# Fitting a helical minibinder to a DNA glycosylase

A protein surface rich in arginine and lysine poses a particular chemical problem. Acidic side chains can pair with its charges, but water competes for every such pair, and any nonpolar groups among the charges need partners of a suitable shape. The site considered here, on formamidopyrimidine-DNA glycosylase from Protochlamydia amoebophila, offered this mixture to a helical minibinder of 94 residues.

Target sequence: PELPEVHTIVQDLKQSRLIGKKIISTEIFWPKTLAVPTPEIFCQQVQGQSIQNVDRRGKYIIFQLSNQMFLIVHLRMTGRFQFVTSQTPASPYVRIQFNFENGDQLRFHDTRKFGRWYLVSDVEEIIGHLGPEPLLSSFTFELFEDMMKNRKTLLKSLLLDQSFIVGLGNIYVDEALWEAKLHPLIPANQINLKHLKILYHSIKYVLEKGIQARGTTLGPGRTHYYRLDGSKGEHQTLLNVFRKTGHPCPRCGHLIEKLIVAQRSTHICPICQKK

Starting binder sequence: MTKEEEKKLRDKLMQEVMDEFAEFLKKLAKKYEGKGLTDEIVDELEQIFFDDLKIIKAQAKTPEDQDRRQRKRLEEMIEETEELAEELKKEAEQ

Backbone model:
């Protein structure tokens, strides 16, 4: 899950009946999902509390609890939430479950066990190092230009760095760079002003498009993004370059190529995105 | 030490720890080739480790504190990744 997928999950959680419900018990099936605190302390601190609000910072989901603590969750590759009753059979991949006073349950499924949960009183301990939010009005072109001007880092690598800018992963970086007609291996400080403006707007555009389409669900065995109710996102039908190796570029017709950047498969049109 | 010199040292120390993990992952991917440790999983492990080190770097008071904590995390991550690789191998054998 990248910014659009996490945004969609947060909206689904906000629109669910979980807000304001008291947690009466917690079942921890995989204790290592909890980065902090220990399972015993975690259960004590959430017992009797309710979730008052749900927000997003970067790729993190932030639950505000009634005791002014925050539960911060990173889904990673395979983490997802399900909000159901005990009448829905539990999969073997449930790692943590909240049981609410009215019989509802919030289940955290995680096939690969990469997801992380942090229960803290100060969110800055976990998220304080994150870069700016690309969809906020405070993320101006002038800020973006200033951030880019002295960075020799290769463009895709820099855009994937969550301490530089949040929310972009492999899908939306490839889509943004294709949109902007920029090669992923260009050093960031070599991008001229014209292309930098296009990149700024392209980043916003692809993320907004992903949100409007309720995120990207890839085929079986690739990503595990699903909405809270188990339905798919729709953005996968709108992809221009990601995993389109050997297909014609939607803009110029030349075949999309794959290369490796920052240890990730990277998809480009070699005609549109020249070095 | 100036603040600029400290920043350069902190960046260098973190890069050294990242390089050690990358070398470990390269060897592990070769050892477990075709046994469930896919490129996608290797990529995710490296991203997880990078994010963990960034959090440590932001919290650490000194370069020495940063390096000690990041190397401890390296040791833990190596152990966890070896356990994962064995689990994936057993799944692939069934």
């Amino acid at each position: 899950p990248e910014l659009p997928e996490v945004h969609t999950i947060v909206q689904d959680l906000k629109q669910s009946r979980l807000i304001g419900k008291k947690i009466i018990s917690t079942e921890i099936f995989w204790p290592k999902t909890l980065a902090v605190p220990t399972p015993e302390i975690f259960c004590q601190q959430v017992q009797g509390q309710s979730i008052q609000n749900v927000d997003r910072r970067g790729k993190y989901i932030i639950f505000q609890l009634s005791n002014q603590m925050f539960l911060i969750v990173h889904l990673r590759m395979t983490g997802r939430f399900q909000f159901v009753t005990s009448q829905t059979p539990a999969s073997p991949y449930v790692r943590i479950q909240f049981n609410f006073e009215n019989g509802d349950q919030l289940r955290f499924h995680d096939t690969r066990k990469f997801g992380r949960w942090y229960l803290v009183s100060d969110v800055e301990e976990i998220i304080g190092h994150l870069g700016p939010e690309p969809l906020l009005s405070s993320f101006t072109f002038e800020l973006f230009e200033d951030m880019m001007k002295n960075r020799k880092t290769l463009l895709k690598s820099l855009l994937l760095d969550q301490s530089f800018i949040v929310g972009l992963g492999n899908i939306y970086v490839d889509e943004a760079l294709w949109e902007a007609k920029l090669h992923p291996l260009i050093p960031a400080n070599q991008i001229n002003l014209k292309h930098l403006k296009i990149l700024y707007h392209s980043i916003k555009y692809v993320l907004e498009k992903g949100i409007q389409a309720r995120g990207t669900t890839l085929g079986p065995g690739r990503t595990h993004y699903y909405r809270l109710d188990g339905s798919k996102g729709e953005h996968q039908t709108l992809l221009n370059v990601f995993r389109k190796t050997g297909h014609p570029c939607p803009r110029c017709g030349h075949l999309i190529e794959k290369l490796i950047v920052a240890q990730r498969s990277t998809h480009i049109c070699p005609i549109c995105q020249k070095k | 030490m100036t603040k600029e010199e400290e920043k350069k040292l902190r960046d260098k120390l973190m890069q050294e720890v990242m390089d050690e993990f990358a070398e470990f992952l390269k060897k592990l991917a070769k050892k477990y080739e075709g046994k469930g440790l896919t490129d996608e999983i290797v990529d995710e492990l490296e991203q997880i480790f990078f994010d963990d080190l960034k959090i440590i770097k932001a919290q650490a008071k000194t370069p020495e504190d940063q390096d000690r904590r990041q190397r401890k995390r390296l040791e833990e991550m190596i152990e966890e990744t070896e356990e994962l690789a064995e689990e994936l191998k057993k799944e692939a054998e069934q």

All structures were computed, and every verdict on binding came from a prediction about the interface, with nothing measured.

In the starting model, the binder's second helix supplied most of the contacts. Its I41, E44, L45 and I48 lay against a target patch formed by R76, M77 and F114, while binder D51 paired with target R76 and binder K54 with target D161. From the third helix, L84, E87 and E91 met the target loop running from R112 to F114. Each variant carried one change and was compared with the template, meaning the best design up to that point.

## The target's basic loops

After L88I, the binder was predicted to bind about as before. Binder L88, on the third helix, had only grazed target R112, whereas isoleucine rested against it. Moving the branch point of this nonpolar side chain closed a gap without evident benefit, and the starting design remained the template.

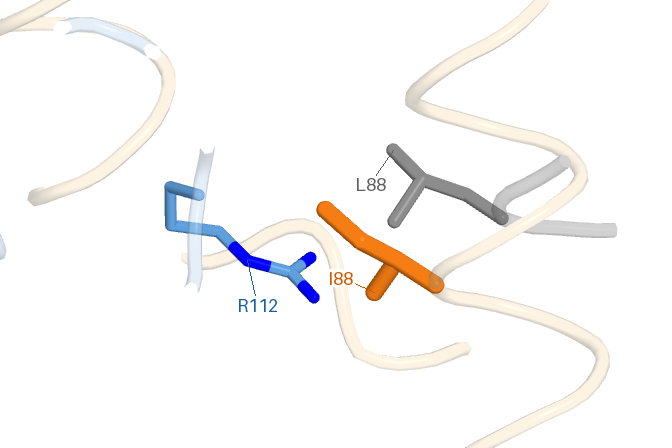
The L88I change beside target R112, with the old side chain in gray, the new one in orange and the target in blue. These views use one predicted model apiece and draw its polar contacts as dashes; the description keeps to bonds found in a majority of the models.

What D51Q did, in the prediction, was reduce binding sharply. Binder D51, on the second helix, had formed a salt bridge with target R76, but the neutral glutamine lay against target Y118 instead. The binder shifted, separating its F50 and K54 from target D161 and breaking the hydrogen bond from K54 to target S163. Binder E44 and Q47 made new polar contacts with R76, apparently too little to compensate. The aspartate may have helped hold the helix in position, and it was retained.

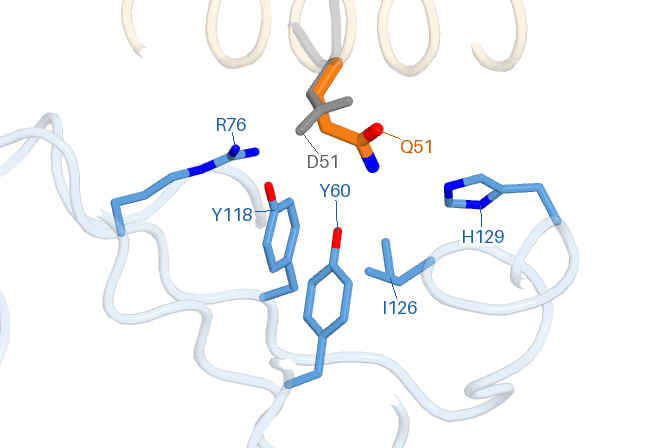
D51Q with target Y60, R76, Y118, I126 and H129, the old binder superimposed on the new pose.

Predicted binding by the E83W variant resembled that of the template. On the third helix, the glutamate had been just within reach of target K32, and the tryptophan merely brushed target K113. Elsewhere, binder Q47 came against target R264. The large ring probably found too little surface to cover, and the change was not kept.

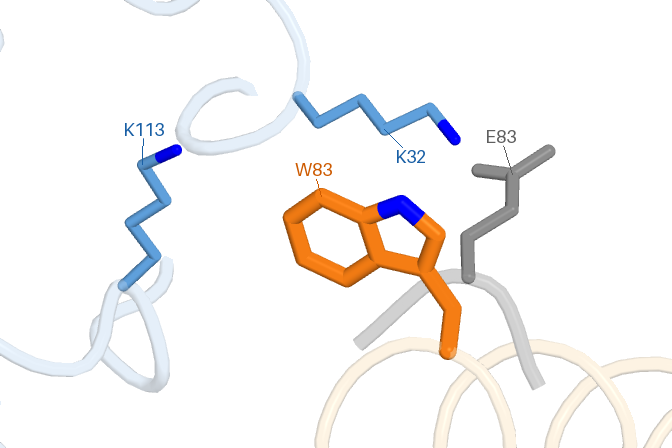
E83W shown with target K32 and K113.

With D51R introduced, the computed affinity of the binder for the target fell. The arginine gave up the salt bridge to target R76 and settled against target H129, as might be expected when like charges avoid each other. The binder again shifted, with its E44 and Q47 bonding to R76 while its F50 and K54 lost their contacts with target D161. The contacts did not explain why reversing the charge cost less than removing it. The template kept D51.

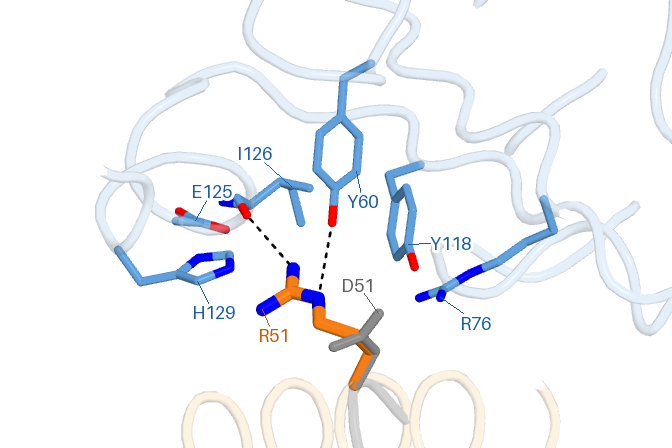
D51R with target Y60, R76, Y118, E125, I126 and H129, the old binder overlaid on the new pose.

Set against the template, the D51W variant was predicted to bind far more weakly. Tryptophan traded the pairing with target R76 for contact with target L130, Q162 and S163. Binder F50 and K54 again parted from target D161, and binder Q59 lost its hydrogen bond to the backbone of target E125. Neutral, basic and aromatic replacements had now all been rejected, suggesting that added surface could not substitute for a small acidic side chain here.

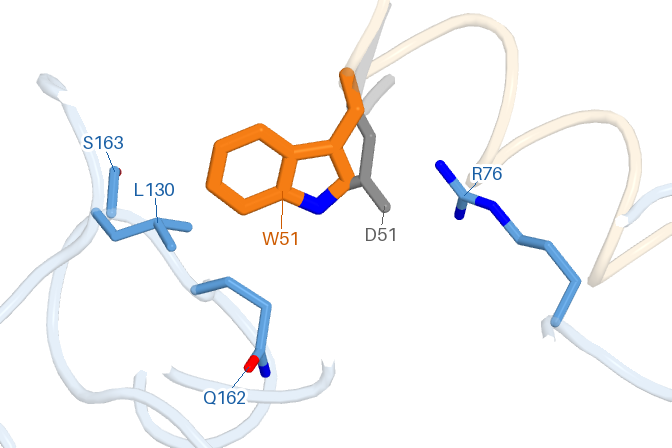
D51W shown with target R76, L130, Q162 and S163.

## Around target F114 and R112

Following L45Y, the binder was expected to bind the target more weakly. Binder L45, on the second helix, had sat against target F114. Tyrosine did the same, and binder E40 gained contact with target M77, yet the variant was set aside. Two aromatic rings can pack well together, but only with suitable spacing and orientation, which this position may not have allowed.

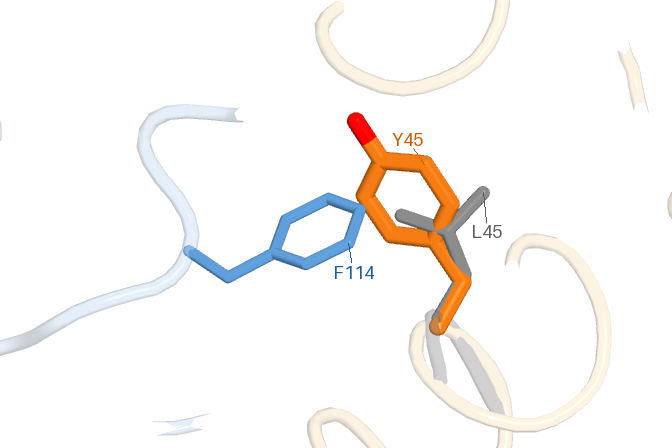
L45Y beside target F114.

After L45F, the binder likely bound more loosely, according to the model. Phenylalanine preserved the contact with target F114, and binder L88 moved against target R112. Because phenylalanine lacks the hydroxyl of tyrosine, that polar group could not account for both results. The bulk or flatness of the ring was a more plausible cause, and leucine stayed.

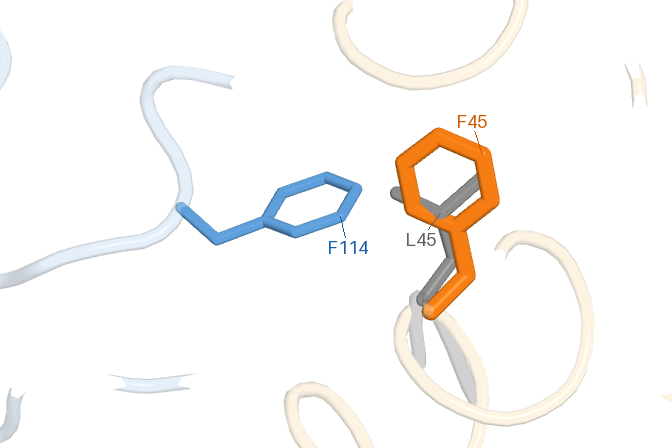
L45F beside target F114.

What E91D did, essentially, was leave predicted binding as it was. Binder E91, near the end of the third helix, had formed a salt bridge with target R112, while the shorter aspartate found no lasting partner. The bridge from binder K54 to target D161 also disappeared, so its loss alone was unlikely to explain the results at binder position 51. A salt bridge can be worth little when water solvates the separated charges well. The template was unchanged.

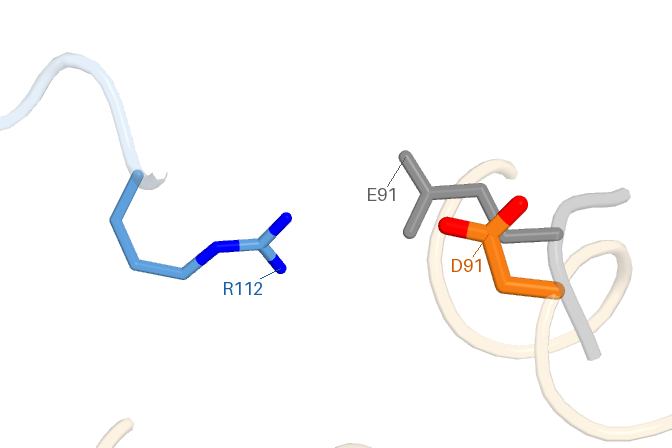
E91D shown with target R112.

Modelled binding by the L84W variant was similar to that of the template. Binder L84, on the third helix, had leaned on target F114. Tryptophan kept that contact, extended to target R112 and donated a hydrogen bond to its backbone. This position therefore seemed more tolerant of a ring than binder position 45, but the added contacts brought no clear gain and the change was not adopted.

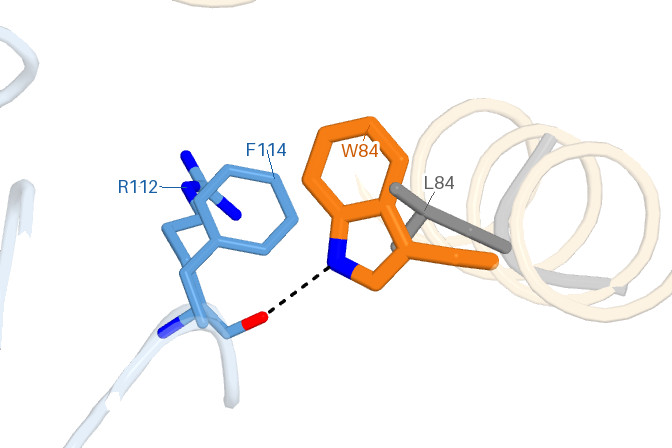
L84W with target R112 and F114.

## The target segment from Q263 to S265

With E46Y introduced, the predicted affinity of the binder for the target rose. Binder E46, on the second helix, had scarcely reached target Q263, whereas tyrosine lay against both Q263 and R264. An aromatic face suits the flat amide and guanidinium groups of such residues, as well as their hydrocarbon stems.

Binder A22 also met target Q263, and binder D43 formed hydrogen bonds with target S265, including its backbone. Binder R73 moved away from the like charge of target R116, although binder E44 lost contact with target R76 and binder Q59 lost its bond to target E125. A closer fit around the tyrosine probably contributed to the gain. The E46Y variant became the template.

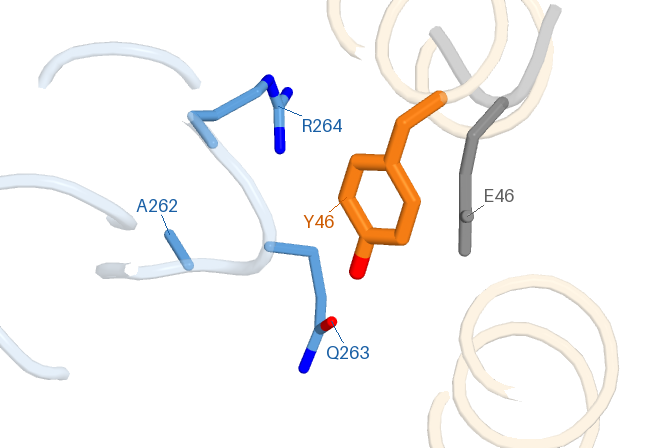
E46Y with target A262, Q263 and R264.

Compared with this new template, the D43N variant was predicted to bind about equally well. The binder's asparagine stayed against target R264 but lost the aspartate's hydrogen bonds to target S265. Farther along the second helix, A58 met target H129 and Q59 regained its bond to the backbone of target E125. Either the gains offset the losses or the bonds to S265 mattered little. D43 was retained.

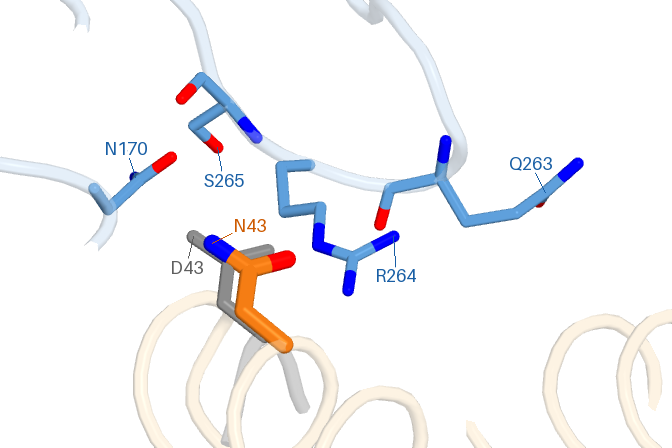
D43N with target N170, Q263, R264 and S265.

## The target loops bearing K113 and M77

Following E87D, the binder was expected to bind as strongly as before. Binder E87, on the third helix, had paired with target K113 in the starting model but only skimmed it in the current template. The shorter aspartate made no consistent contact. There was apparently little to lose, and the change was not carried forward.

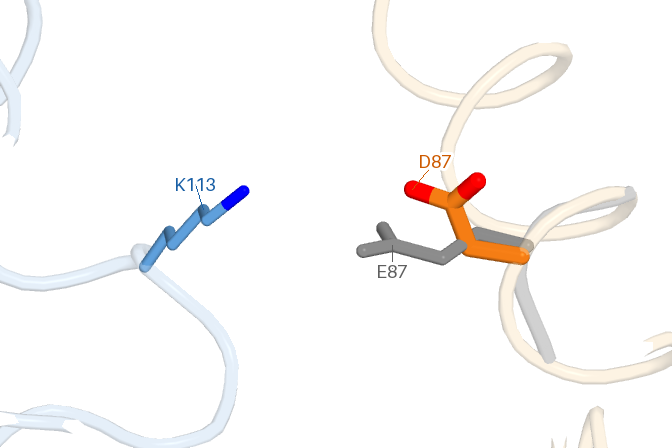
E87D shown with target K113.

After L45W, the binder was predicted to hold the target more loosely. Tryptophan still touched target F114, as leucine had, but binder L88 left target R112. Binder R73 again approached the positive charge of target R116, while binder Q59 recovered its bond to the backbone of target E125. Every aromatic residue tried at this position had fared worse than leucine, strengthening the inference that the space suited a smaller, aliphatic side chain. The template kept L45.

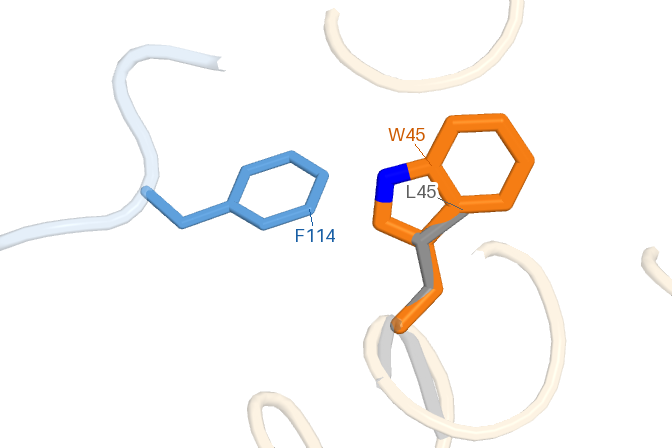
L45W beside target F114.

What E44D did was boost predicted binding. Binder E44, on the second helix, had touched target M77 and F114 and formed a hydrogen bond with the backbone of that methionine. Aspartate, shorter by one methylene group, kept only the packing against target M77. Around it, binder L45 reached the same methionine, binder A58 met target H129, and binder D52 replaced D51 as the salt-bridge partner of target R76. Since the changed residue itself lost contacts, the benefit probably came from letting its neighbors settle differently. The change was kept.

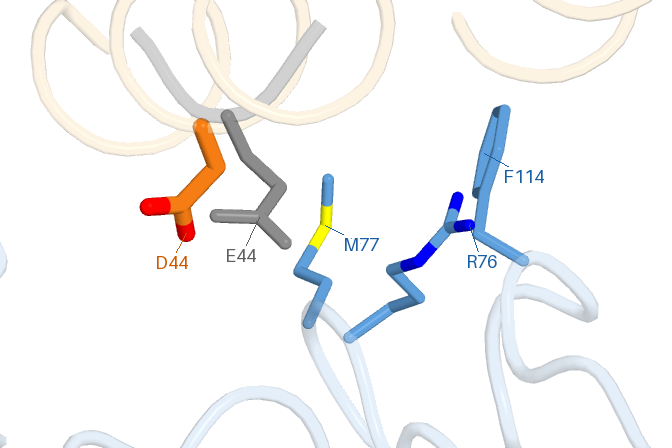
E44D with target R76, M77 and F114.

## The interface as a whole

The best design combined E46Y and E44D and was predicted to bind far better than the starting design.

Final binder sequence: MTKEEEKKLRDKLMQEVMDEFAEFLKKLAKKYEGKGLTDEIVDDLYQIFFDDLKIIKAQAKTPEDQDRRQRKRLEEMIEETEELAEELKKEAEQ

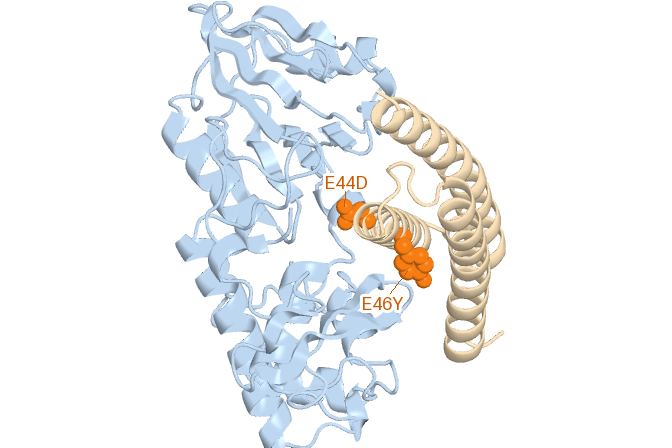
The final complex, with the target in pale blue, the binder in pale orange and the side chains that differ from the start as orange spheres.

The predictions favored an interface carried mainly by the binder's second helix. Aliphatic I41, L45 and I48 covered the patch around target M77 and F114, with a short acid preferred at binder position 44 and a tyrosine at position 46 to meet target Q263 and R264. They also favored an acidic partner for target R76, supplied first by binder D51 and finally by D52, although position 51 was not varied again after that handover. Binder F50 and K54 contacted target D161, but neither was changed directly.

On the third helix, nonpolar L84 and L88 and acidic E87 and E91 faced the target loop from R112 to F114, and the changes tried there made little difference. The choices to avoid, by these predictions, were an aromatic ring at binder position 45 and the loss of the aspartate at position 51 while it paired with target R76.